User: Which surface does this nanobody cover on its target, a DUF1844 domain-containing protein from unclassified Candidatus Bathyarchaeota?

Target: MSKPDPPGNSPQSFDLTALDLDHLLGLFINILTAKAWQYMGLRLIPGKEEAEKDLVKAAAAIDSLSVMVDKLAPRLPEEDLAGLRAILTDLQINYARQS

Starting nanobody: QVQLQESGGGLVQPGGSLRLSCAASGFIFTLSNMYWVRQAPEKGLEWVSTITGYDSSTYYKDSVKGRFTVSRDNAKNTLYLQMNSLKPEDAAQYYCAKGKGYGQDPFSISDSFIYRGQGTQVTVSS

Predicted complex (target, then binder):
Amino acid sequence: MSKPDPPGNSPQSFDLTALDLDHLLGLFINILTAKAWQYMGLRLIPGKEEAEKDLVKAAAAIDSLSVMVDKLAPRLPEEDLAGLRAILTDLQINYARQS
Amino acid sequence: QVQLQESGGGLVQPGGSLRLSCAASGFIFTLSNMYWVRQAPEKGLEWVSTITGYDSSTYYKDSVKGRFTVSRDNAKNTLYLQMNSLKPEDAAQYYCAKGKGYGQDPFSISDSFIYRGQGTQVTVSS
């Protein structure tokens, strides 16, 4: 009799602390990228009809992303790092246009 | 070094099921959108499914919707494709793939995916 399958992506059994730090930072980078766009009013929040613009929070998200990308940089394939830096540059440019 | 290794292929009867797995290493799995592509004899690479890194949103080629389910286990760095109600036209070599760079469009398809495994064969007997 094989062991039970590990928990899927079920909300009741989801445990982010099971991920190693690098993978956890990967998830945070993805989430904060979305939040930065949302706080600049350039991406809708799921379930909302209007953008929620808050440039203070957008800047905080972008600054946090910069630090996280720098910490992951030595462990990323070159193309992944270049992609992340391009996204960060796009966020910074769009932030400047909003402020 | 990006490495992808597919497994789980085999021979099934029409209407049967298979579950493909892909073990991934050499990159931050949770950053990457992951793809299933396939190649039938005398055909080019065909996009089958995408699962995003951001929120695990799933996307499917129309001909497999409702029959195939893509999933990922971020703790095990593993991508899956559950294939149900298999048809003879699903027979192909199946590859998991990582596109170039971070943030690749979930619908961006390239016949020259740089990072894919050796593939696993799915055969559906007629």

Advisor: It covers a mostly helical surface, around target residues D22 to I31 and L76 to I87. All structures and effects here are predictions, with no binding measurements behind them. Numbering runs sequentially along each chain, and swaps are always in the binder.

User: What happens with Y to I at position 54 and Y to L at position 102?

Advisor: Y54, in CDR2, touches target N30 and I31; Y102, in CDR3, touches target G83, L84 and I87. The mutant ranks better and becomes the working design. The pose shifts, with I54 keeping the same partners and L102 meeting target D80 and L84. These contacts don't explain the gain.

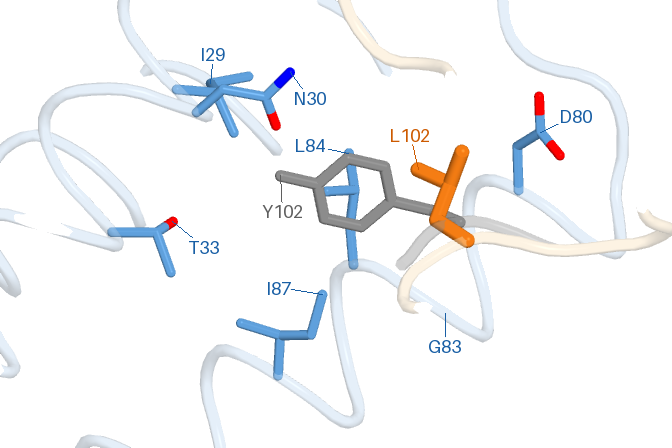
Y to L at position 102 near target D80 and L84, with the old side chain gray, the new orange and target residues blue. Here and below, any dashes link polar atoms that lie close in one sampled model; some don't hold up in repeat predictions, and the text doesn't count them.

User: And F to I at position 27 with T to V at position 30?

Advisor: In CDR1, F27 rests against target P77, while T30 touches target H23 and L27 and hydrogen-bonds to their backbone. Predicted affinity is far lower, with no reliable placement. Valine lacks threonine's hydroxyl, a plausible cause, though either swap could contribute.

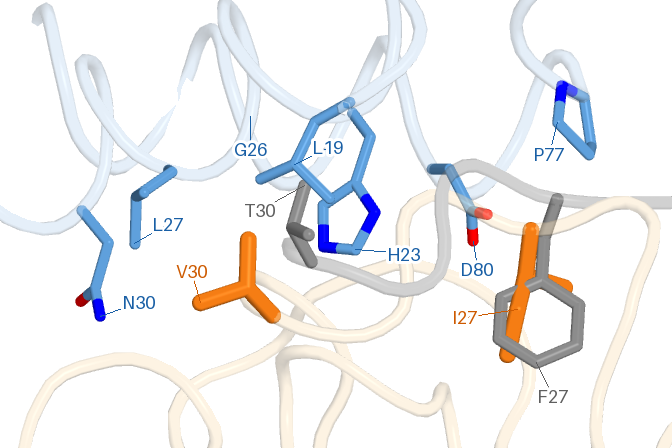
F to I at position 27 and T to V at position 30, near target H23, L27 and P77.

User: T to G at position 30 and L to I at position 31?

Advisor: Beside T30 and its hydrogen bonds, L31 contacts target G26, I29 and L84. This ranks far worse and cannot be placed with confidence. Losing the hydroxyl and moving leucine's branch point may both spoil the fit.

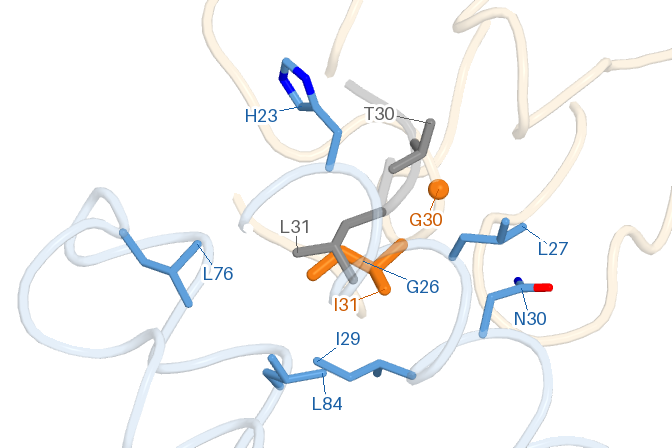
T to G at position 30 and L to I at position 31, near target H23, I29 and L84.

User: What about I to R at position 54 and L to M at position 102?

Advisor: I54 touches target N30 and I31; L102 touches target D80 and L84. The pair comes out ahead in the prediction and is kept. M102 adds target G83 and I87, and that reach may outweigh placing R54 near the target's similarly charged R43.

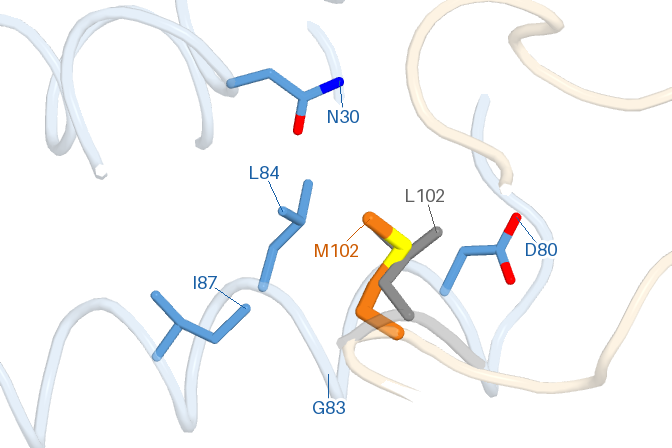
L to M at position 102, near target G83, L84 and I87.

User: S to G at position 56 and G to R at position 101?

Advisor: S56, in CDR2, has no stable partner; G101, in CDR3, bonds through its backbone to target D80. The mutant ranks worse. G56 only grazes the target and R101 finds no lasting contact. Losing the D80 bond, and one from binder Y115 to target E79, may explain it.

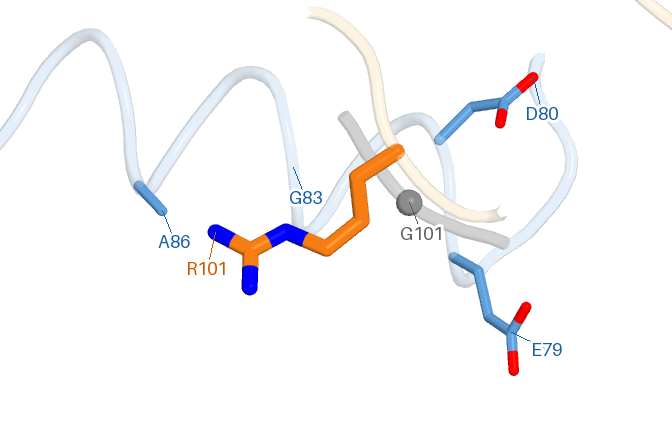
G to R at position 101, near target E79 and D80.

User: R to N at position 54 with M to I at position 102?

Advisor: R54 contacts target N30, and M102 spans target D80, G83, L84 and I87. These swaps are predicted to weaken binding. N54 hardly reaches N30, and I102 gains a backbone bond to D80 but loses G83 and I87. Both side chains may be too short.

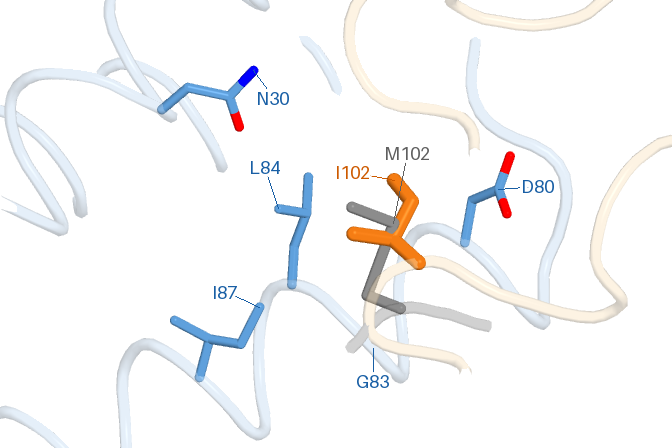
M to I at position 102, near target D80, L84 and I87.

User: How about G to R at position 101 with M to Y at position 102?

Advisor: G101 has its backbone bond to target D80, and M102 lies along the same helix. Predicted affinity is higher, making this the working design. R101 now forms a salt bridge with target E79 and touches A82 and G83. Y102 keeps methionine's contacts and hydrogen-bonds to target N30 and, through its backbone, D80. Arginine's usefulness seems to depend on its neighbours.

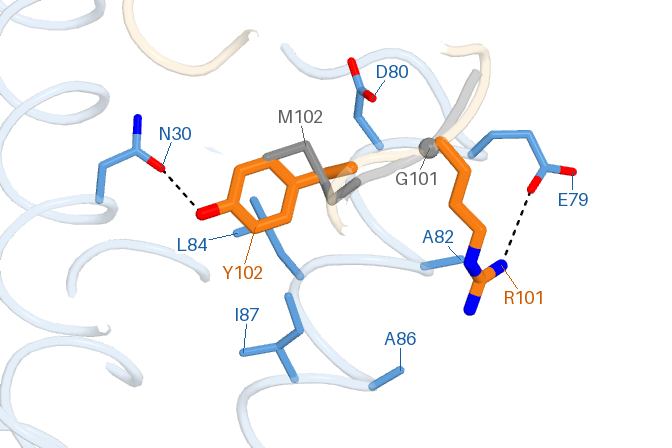
G to R at position 101 and M to Y at position 102, near target N30, E79 and D80.

User: F to H at position 29 and T to Y at position 30?

Advisor: Both CDR1 residues hydrogen-bond to target H23, F29 through its backbone. The mutant comes out behind in the prediction. H29 merely brushes H23, while Y30 lies against the helix without threonine's bond to H23. Extra bulk apparently cannot replace those bonds.

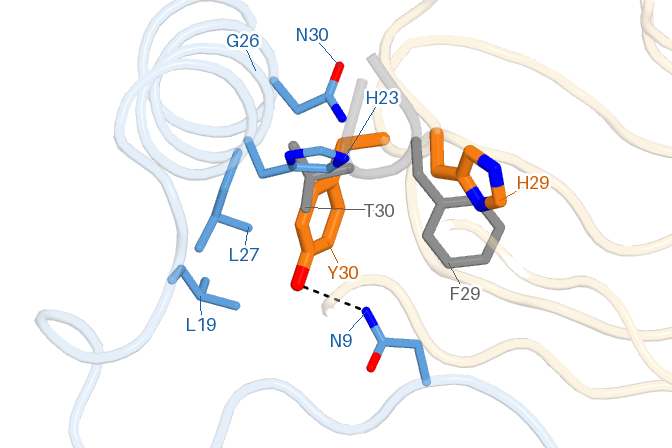
F to H at position 29 and T to Y at position 30, near target H23 and L27.

User: G to A at position 53 and R to L at position 54?

Advisor: G53 skims target L27 and N30; R54 touches target N30 and I31, near R43. This ranks better, and both swaps carry forward. A53 remains peripheral, L54 retains N30 and I31, and binder I28 gains target L72. Relief of charge repulsion is a likely contributor.

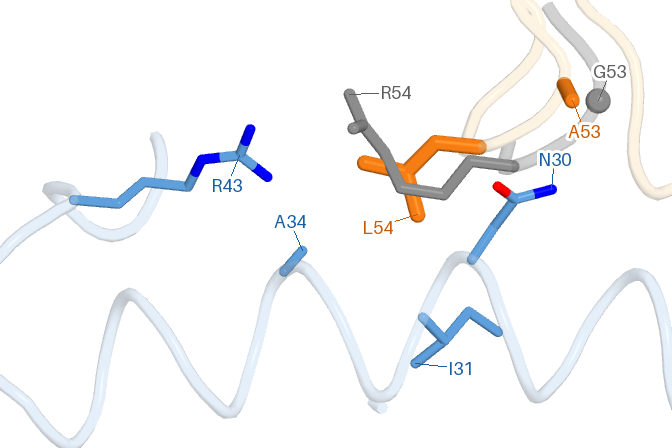
G to A at position 53 and R to L at position 54, near target N30, I31 and R43.

User: What of T to I at position 30 and R to L at position 101?

Advisor: T30 bonds to the target's backbone, and R101 pairs with target E79. The mutant falls far behind in the prediction, without a dependable pose. Neither hydrophobic replacement can make those polar interactions, which probably matters.

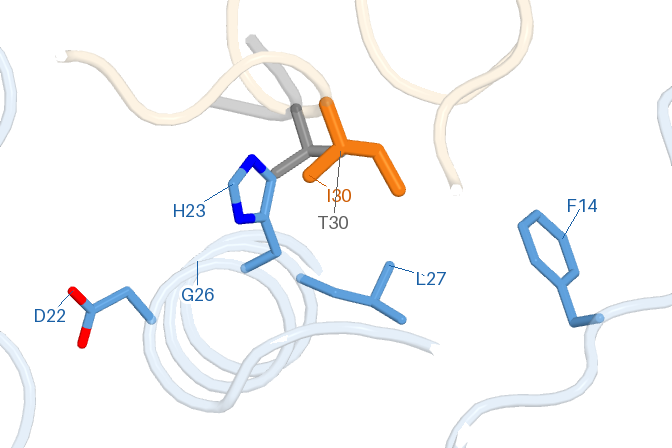
T to I at position 30, near target H23 and L27.

User: F to Y at position 27 and Y to L at position 102?

Advisor: F27 touches target P77, while Y102 links target N30 to the helix carrying D80. It ranks worse. Y27 keeps P77, but L102 touches only D80 and L84, and binder R101 loses its salt bridge. Tyrosine at 102 may support that arginine, which was absent when leucine first appeared.

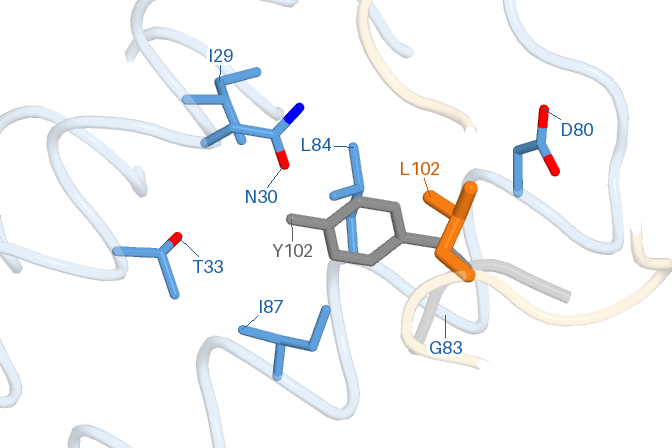
Y to L at position 102, near target N30, D80 and L84.

User: D to G at position 55 with Y to D at position 102?

Advisor: D55, in CDR2, has no consistent contact, whereas Y102 spans two target helices. Predicted affinity is much lower. G55 stays unengaged, D102 just grazes target I87, and R101's salt bridge disappears. A short acid probably suits neither the hydrophobic patch nor nearby target D80.

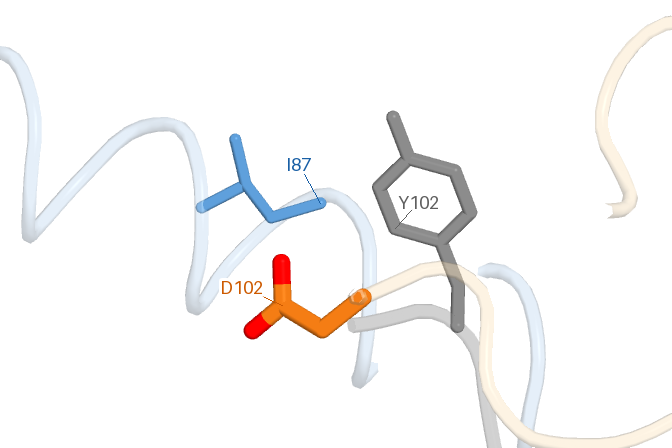
Y to D at position 102 near target I87, with the old binder laid onto the new pose.

User: T to I at position 30 and I to V at position 109?

Advisor: T30 bonds to target H23, L27 and N30; I109, in CDR3, has no regular partner. The mutant ranks far worse. V109 is also unengaged, I30 loses the hydrogen bonds, and in the shifted pose binder L31 leaves target I29 and L84. That suggests position 30 is responsible.

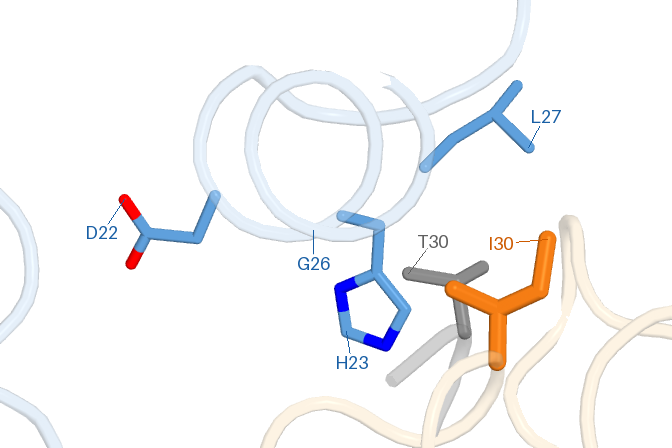
T to I at position 30, near target D22, H23 and L27.

User: And T to Q at position 30 with Y to F at position 102?

Advisor: T30 bonds to the target's backbone and Y102 to target N30. This is predicted to weaken binding greatly, leaving the placement uncertain. Both hydroxyls are gone, and glutamine, although polar, may be too long to stand in for threonine.

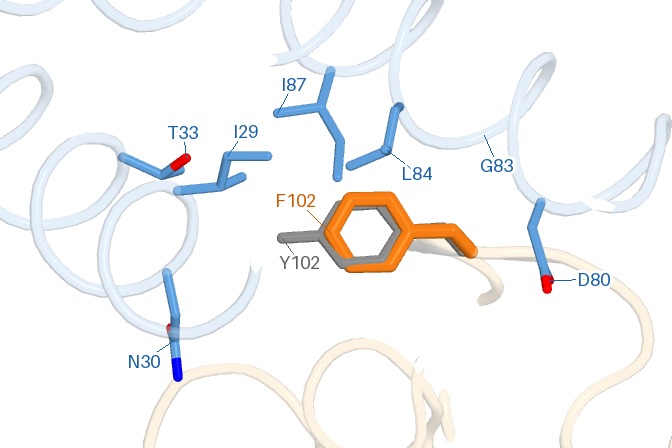
Y to F at position 102, near target N30 and L84.

User: G to L at position 26 and G to Y at position 99?

Advisor: These glycines, in CDR1 and CDR3, lightly contact target P77 and D80 respectively. The mutant ranks much worse, with no trustworthy pose. Larger residues may crowd the interface or prevent loop shapes that glycine allows.

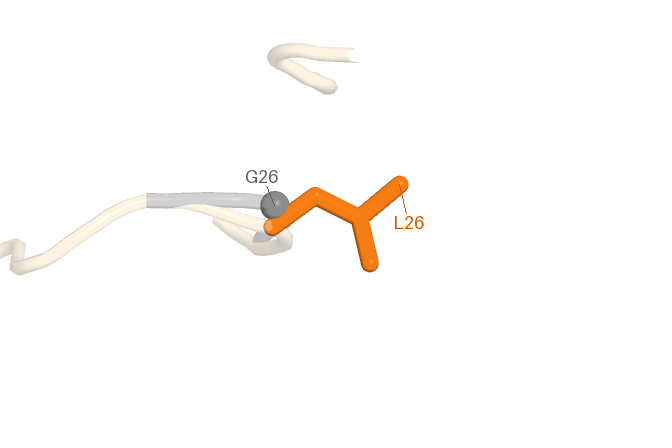
G to L at position 26, with the mutant laid onto the working design's pose.

User: L to S at position 31 and D to K at position 55?

Advisor: L31 nestles among target G26, I29 and L84, while D55 has no steady partner. Predicted affinity is far lower, and no convincing complex emerges. Small, polar serine probably leaves that hydrophobic site unfilled, though the charge reversal could also matter.

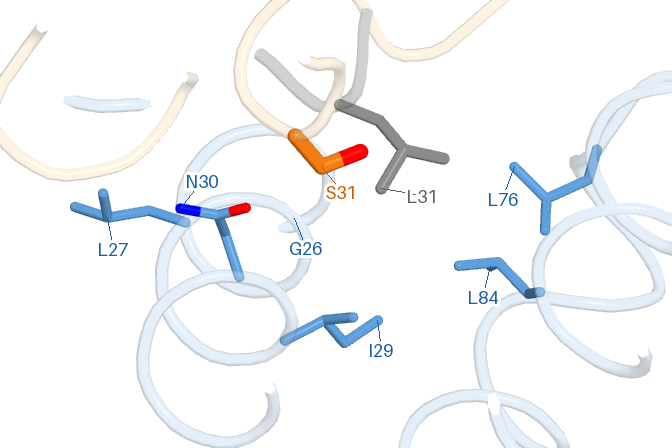
L to S at position 31, near target G26, I29 and L84.

User: G to S at position 26 and L to F at position 54?

Advisor: Binder G26 brushes target P77, and L54 touches target N30 and I31. This comes out behind in the prediction. S26 still brushes P77 and F54 adds target A34, so the contacts don't account for the drop.

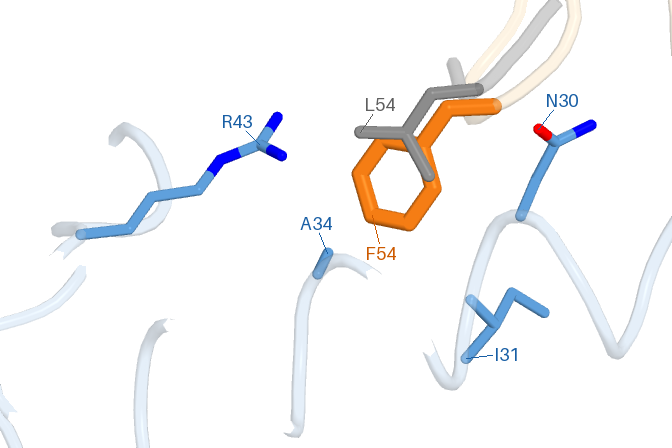
L to F at position 54, near target N30, I31 and A34.

User: Which design ranks best overall?

Advisor: The working design carrying A53, L54 and R101, with tyrosine back at 102, ranks far better than the start and has a confidently predicted interface.

Its sequence: QVQLQESGGGLVQPGGSLRLSCAASGFIFTLSNMYWVRQAPEKGLEWVSTITALDSSTYYKDSVKGRFTVSRDNAKNTLYLQMNSLKPEDAAQYYCAKGKRYGQDPFSISDSFIYRGQGTQVTVSS

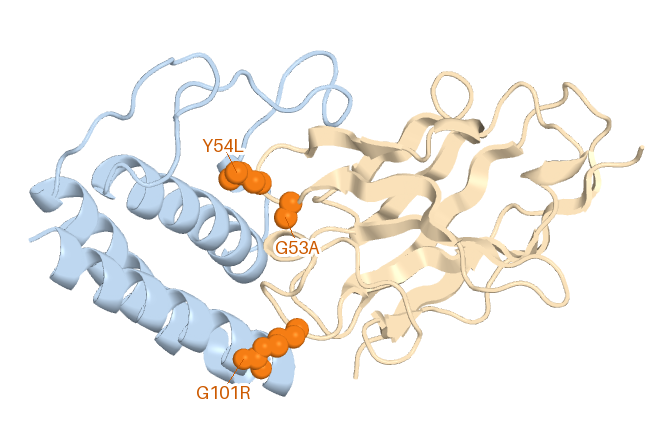
The whole complex, with the target pale blue, the binder pale orange and side chains that differ from the start as orange spheres.

User: What does this target want from a binder?

Advisor: Since the swaps come in pairs, individual preferences are inferences. In CDR1, the predictions favor T30 for hydrogen bonds to the target's backbone, surrounded by hydrophobic F27, I28 and L31. In CDR3, they favor positive K98 and R101 opposite target D80 and E79, and Y102, which covers target G83, L84 and I87 while bonding to N30. In CDR2, a medium-sized, uncharged leucine suits position 54.

They argue against replacing T30, putting small polar or acidic residues at 31 or 102, and adding bulk at the binder's glycines 26 and 99.